Target: an O-methyltransferase from Hyphomicrobiales (the sequence may be one domain of it): MNDPSARLTQLRARVVELARVQDPYAHIFAGKEFRRDYVAGRTMVWSTLFSDIRDTTTRVLEIGSKEGRSALFWLAFFARAHLTCVDLFPADDGGRFDRNLAAHGPRLRKIVGTSIRALGSLREENAVFDFVYVDGSHQRDDVMIDCLGAWRLLRDGGVMLIDDYTWKPDNPDAERVAPAVDTFLAWHGDAEIILKSHQVAVRKRPA
Starting design, an 80-residue minibinder: NKEIREVLKELFAMLAAQDDDDDDDDDDVDLSGMSFNDIVKRLANAPVKKAAKMAKKLIESTKDFEEKELFLIADAVPFQ
Every structure and every binding outcome below comes from computer modelling, not from measurement, so read each one as a prediction.

Variant 1: position 76

Problem: Binder residue A76 sits on helix 4. The mutation A76→V swaps a very small nonpolar side chain for a larger one. What happens to the interface?

Solution: The modelled interface improves, and V76 is carried forward. A76 has only a light contact with the target's V45, whereas V76 packs against the target's L195. Valine probably helps because it offers more nonpolar surface.

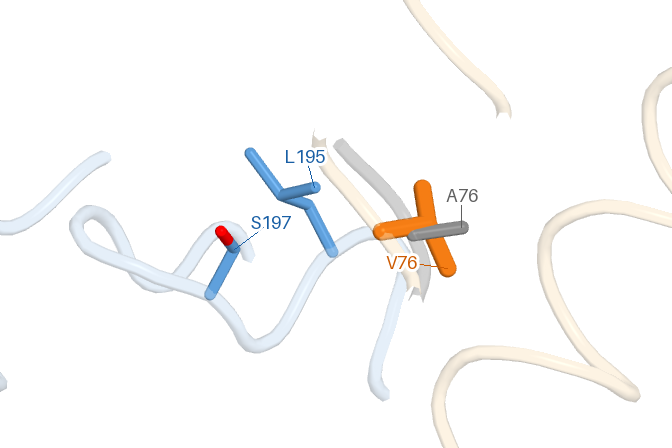
A76→V on the binder, with the old side chain in gray, the new one in orange and the target's L195 and S197 in blue. Throughout, dashed lines are the polar contacts of just the one model drawn; the discussion ignores those that don't recur across predictions.

Variant 2: position 44

Problem: A44 is on the binder's helix 2. The mutation A44→D introduces a short, negatively charged side chain. Does the target have a use for it?

Solution: The prediction is essentially unchanged, so the best design so far keeps A44. The alanine packs on the target's L195. D44 keeps that contact, adds packing on K196 and forms a side-chain hydrogen bond to the backbone of K196. The extra contacts bring no predicted gain, perhaps because burying a charge has a cost that offsets them.

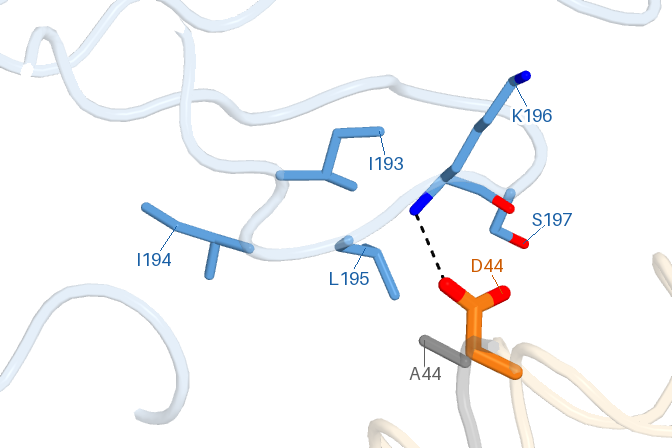
A44→D on the binder, with the target's I193, I194, L195, K196 and S197.

Variant 3: position 75

Problem: D75 lies on helix 4 of the binder. D75→N keeps nearly the same size but removes the negative charge. How much does the charge matter?

Solution: This mutation is expected to hurt, and D75 stays. The aspartate forms a salt bridge with the target's R42, packs on V45 and makes a backbone hydrogen bond to S197. N75 is left packing on G41. V76 gains packing on V45, but E3 loses L18, while I4 and F71 both lose V15. The likely reason is that neutral asparagine cannot form the salt bridge.

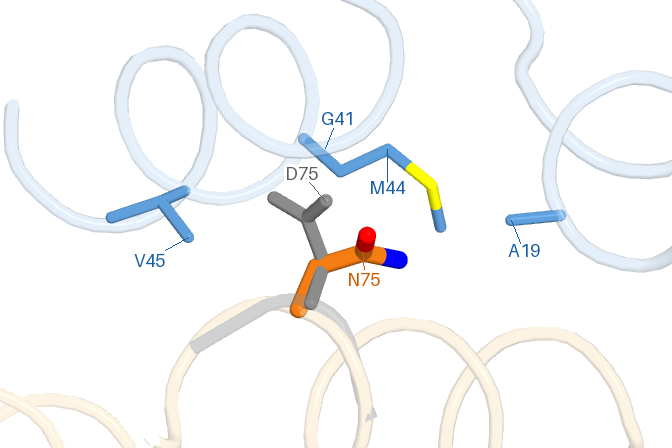
D75→N on the binder, with the target's A19, G41, M44 and V45.

Variant 4: position 78

Problem: P78 is near the end of helix 4. The mutation P78→E replaces a compact, nonpolar residue with a longer, acidic one. Is a new charge welcome here?

Solution: The modelled interface deteriorates, and P78 is retained. The proline only grazes the target's K196, while E78 packs on R12 and forms a salt bridge with it. Elsewhere, however, D75 loses its salt bridge with R42 and F79 loses its packing on R12. One new charge pair seems not to make up for the contacts lost around it.

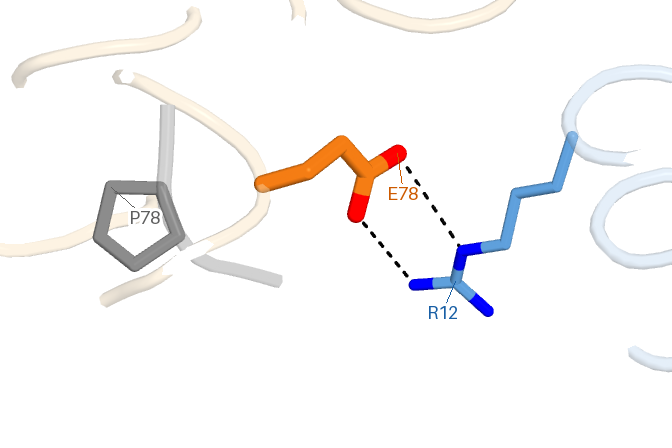
P78→E on the binder, with the target's R12.

Variant 5: position 3

Problem: E3 is near the start of the binder's helix 1. E3→V trades an acidic side chain for a nonpolar one. Can greasy contact stand in for charge?

Solution: Binding is predicted to weaken, so E3 remains. The glutamate forms a salt bridge with the target's R14 and packs on L18. V3 still packs on L18 but loses the salt bridge, which uncharged valine cannot make. That loss is the probable cause.

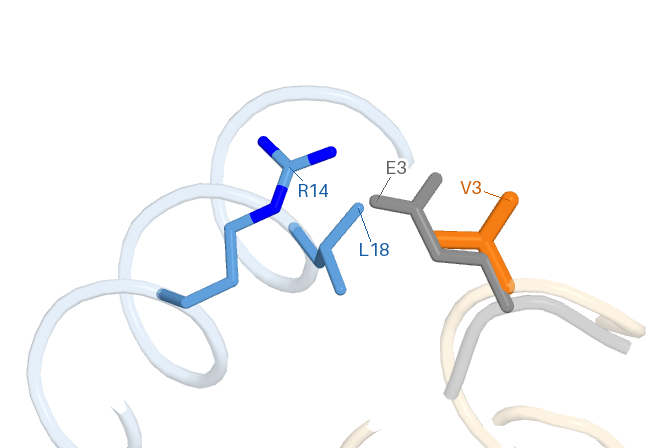
E3→V on the binder, with the target's R14 and L18.

Variant 6: position 72

Problem: L72 is in the middle of helix 4. L72→F puts a bulkier aromatic ring in place of a branched aliphatic side chain. Is bigger better?

Solution: No; the variant ranks below the best design so far, which keeps L72. Before and after, residue 72 packs on the same target residues: V45, T48 and L49. The contacts therefore don't explain the drop, though the ring's extra bulk may fit less comfortably.

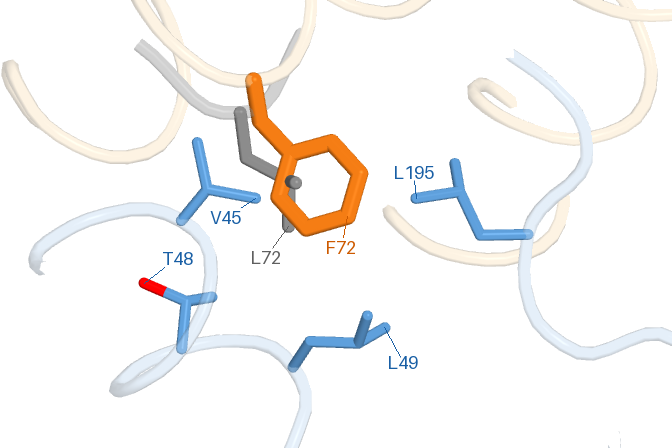
L72→F on the binder, with the target's V45, T48, L49 and L195.

Variant 7: position 3 again

Problem: Back on helix 1, E3→F tries a large aromatic side chain where the glutamate sits. How does it compare?

Solution: The mutation is expected to hurt, and E3 stays in place. E3's salt bridge with the target's R14 and its packing on L18 both disappear, and F3 settles into no lasting contact with the target. As with valine, the missing negative charge is a likely part of the reason.

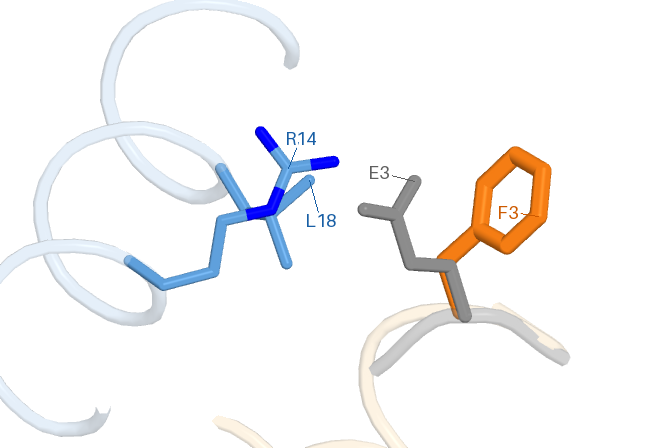
E3→F on the binder, with the target's R14 and L18.

Variant 8: position 69

Problem: E69 is another helix 4 residue. E69→R reverses its charge and lengthens the side chain. What does the model make of that?

Solution: The predicted interface deteriorates sharply, and E69 is kept. The glutamate itself has only a slight contact with the target's T48. With R69, the model finds no placement of the binder that it can trust, so there are no new contacts to interpret. The size of the fall remains unexplained.

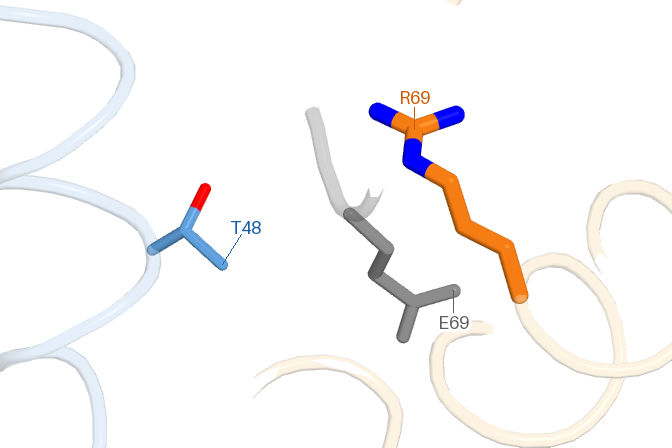
E69→R on the binder, with the target's T48.

Variant 9: position 44 again

Problem: A44→Q gives helix 2 a side chain that is polar like aspartate, but longer and uncharged. Does that change the answer at this position?

Solution: The modelled interface improves, and Q44 joins V76 in the best design so far. Like A44, Q44 packs on the target's L195, but its side chain also hydrogen-bonds to the backbone of I194 and K196. Elsewhere, F36 now packs on T48, and K68 makes a backbone hydrogen bond to T48. Glutamine's reach and lack of charge may explain why it does better than aspartate.

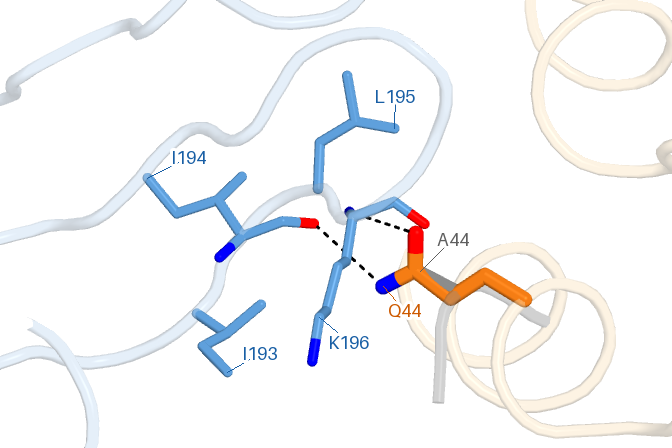
A44→Q on the binder, with the target's I193, I194, L195 and K196.

Variant 10: position 78 again

Problem: P78→M places a long, flexible, nonpolar side chain near the end of helix 4. Does it suit the site?

Solution: It is expected to help, and M78 is carried forward. P78 touches the target's R12 only lightly. M78 packs on R12 and V15 and makes a backbone hydrogen bond to R12, while D75 gains one to S197. Methionine's longer nonpolar side chain probably offers more surface for packing, without adding a charge.

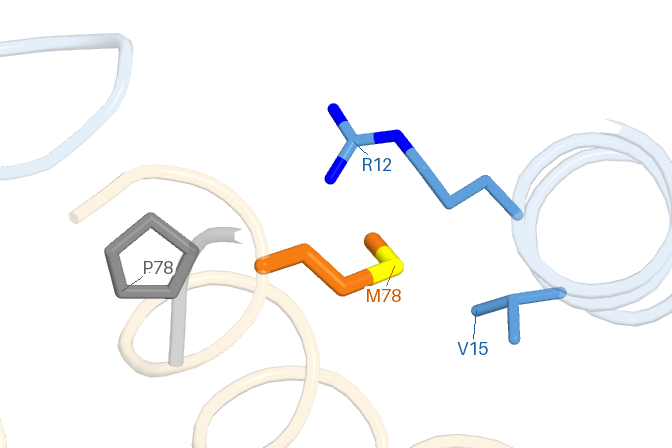
P78→M on the binder, with the target's R12 and V15.

Variant 11: position 79

Problem: F79 is at the end of helix 4. F79→Y keeps the aromatic ring and adds a hydroxyl group. Does that matter?

Solution: Hardly at all: the variant ranks level with the best design so far, which keeps F79. Both side chains pack on the target's S197 and H198, and Y79 also reaches T166. Since the ring is preserved, a similar result is reasonable.

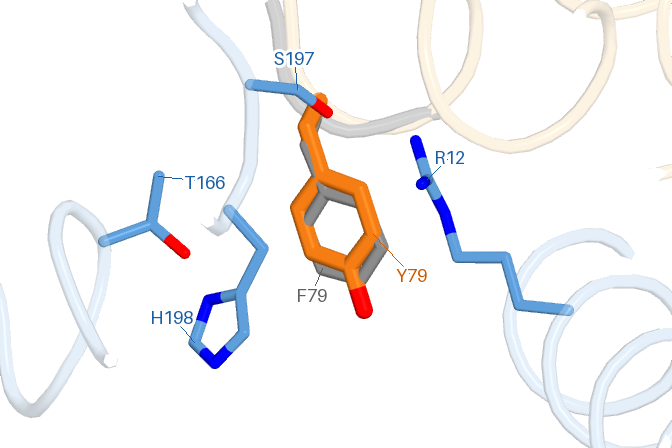
F79→Y on the binder, with the target's R12, T166, S197 and H198.

Variant 12: position 71

Problem: F71→Y makes the same swap elsewhere on helix 4. Is a hydroxyl group more useful here?

Solution: The prediction barely moves, and F71 remains. Both rings pack on the target's V15, L18, A19 and M44. Y71 adds side-chain hydrogen bonds to the backbone of L18 and A19, yet gains no rank. The cost of burying a polar group may cancel their benefit.

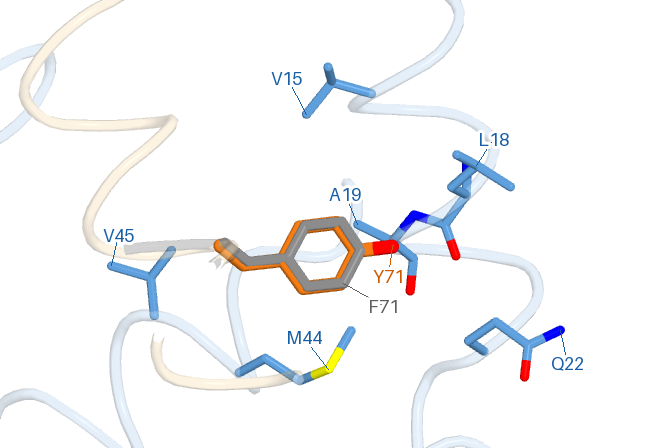
F71→Y on the binder, with the target's V15, L18, A19, Q22, M44 and V45.

Variant 13: position 68

Problem: K68, on helix 4, is long and positively charged. K68→L makes it shorter and nonpolar. Is the lysine needed?

Solution: The modelled interface deteriorates, so K68 stays. Both residues pack on the target's M44 and make a backbone hydrogen bond to T48. The contacts give no reason for the loss; lysine's charge may matter in some way they don't show.

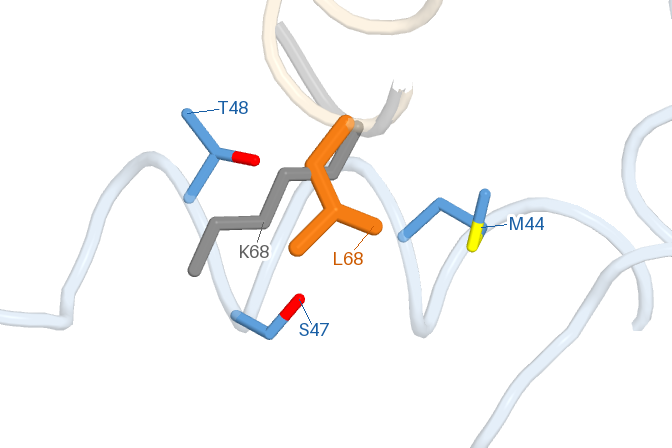
K68→L on the binder, with the target's M44, S47 and T48.

Variant 14: position 7

Problem: V7 is on helix 1. V7→S replaces a nonpolar side chain with a smaller, polar one. Can the interface spare the valine?

Solution: The mutation is expected to hurt, and V7 is retained. V7 packs on the target's R14, while S7 makes only faint contact with R14, V15 and L18. L8 gains packing on V15 and M14 on L11, without rescuing the variant. Serine probably offers too little nonpolar surface.

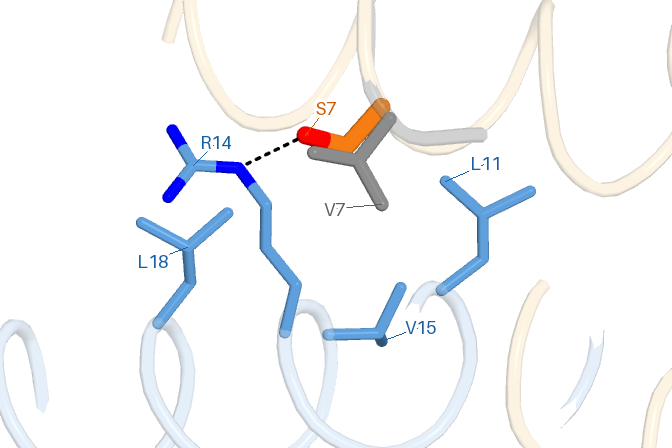
V7→S on the binder, with the target's L11, R14, V15 and L18.

Variant 15: position 76 again

Problem: V76→N puts a polar side chain where the valine now sits on helix 4. Will the site accept it?

Solution: The predicted interface deteriorates badly, and V76 stays. Both residues make the same light contacts with the target's L195 and S197. The losses appear elsewhere: F36 from T48, E67 from Q22 and K68 from M44. Asparagine's polarity probably suits this position poorly.

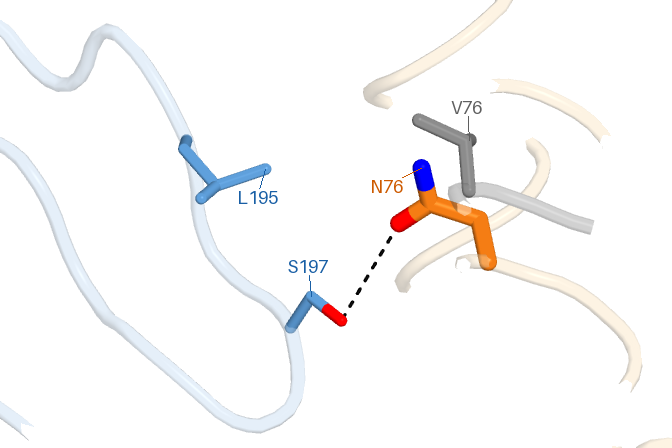
V76→N on the binder, with the target's L195 and S197.

The overall best

The best design combines A76→V + A44→Q + P78→M, and its modelled interface is far better than the starting design's.
Final design: NKEIREVLKELFAMLAAQDDDDDDDDDDVDLSGMSFNDIVKRLQNAPVKKAAKMAKKLIESTKDFEEKELFLIADVVMFQ

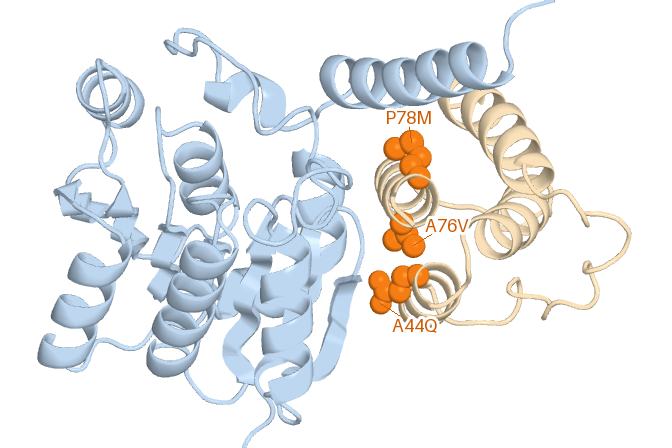
The whole final complex, with the target in pale blue, the binder in pale orange and the side chains that differ from the start as orange spheres.

What this target wants from a binder

The predictions favor acidic residues facing the target's arginines. E3 pairs with R14 and D75 with R42, and every replacement tried at either position is expected to hurt. E10 also pairs with R7, though it was never varied. An added acid is no sure gain: E78 pairs with R12 and still ranks worse.

Beside the target's strand at I194 to K196, position 44 favors a long, neutral, polar side chain. Glutamine does better there than alanine or aspartate.

On helix 4, position 76 favors a modest nonpolar side chain: valine beats alanine, and asparagine is strongly disfavored. Position 78 favors flexible, nonpolar methionine over proline or glutamate. Positions 71 and 79 want an aromatic ring, with phenylalanine and tyrosine about equal. Leucine at 72 and lysine at 68 are best left alone, though the contacts don't show why. On helix 1, position 7 prefers valine to serine.

Above all, avoid removing the acids at 3 and 75, reversing the charge at 69 or placing a polar group at 76.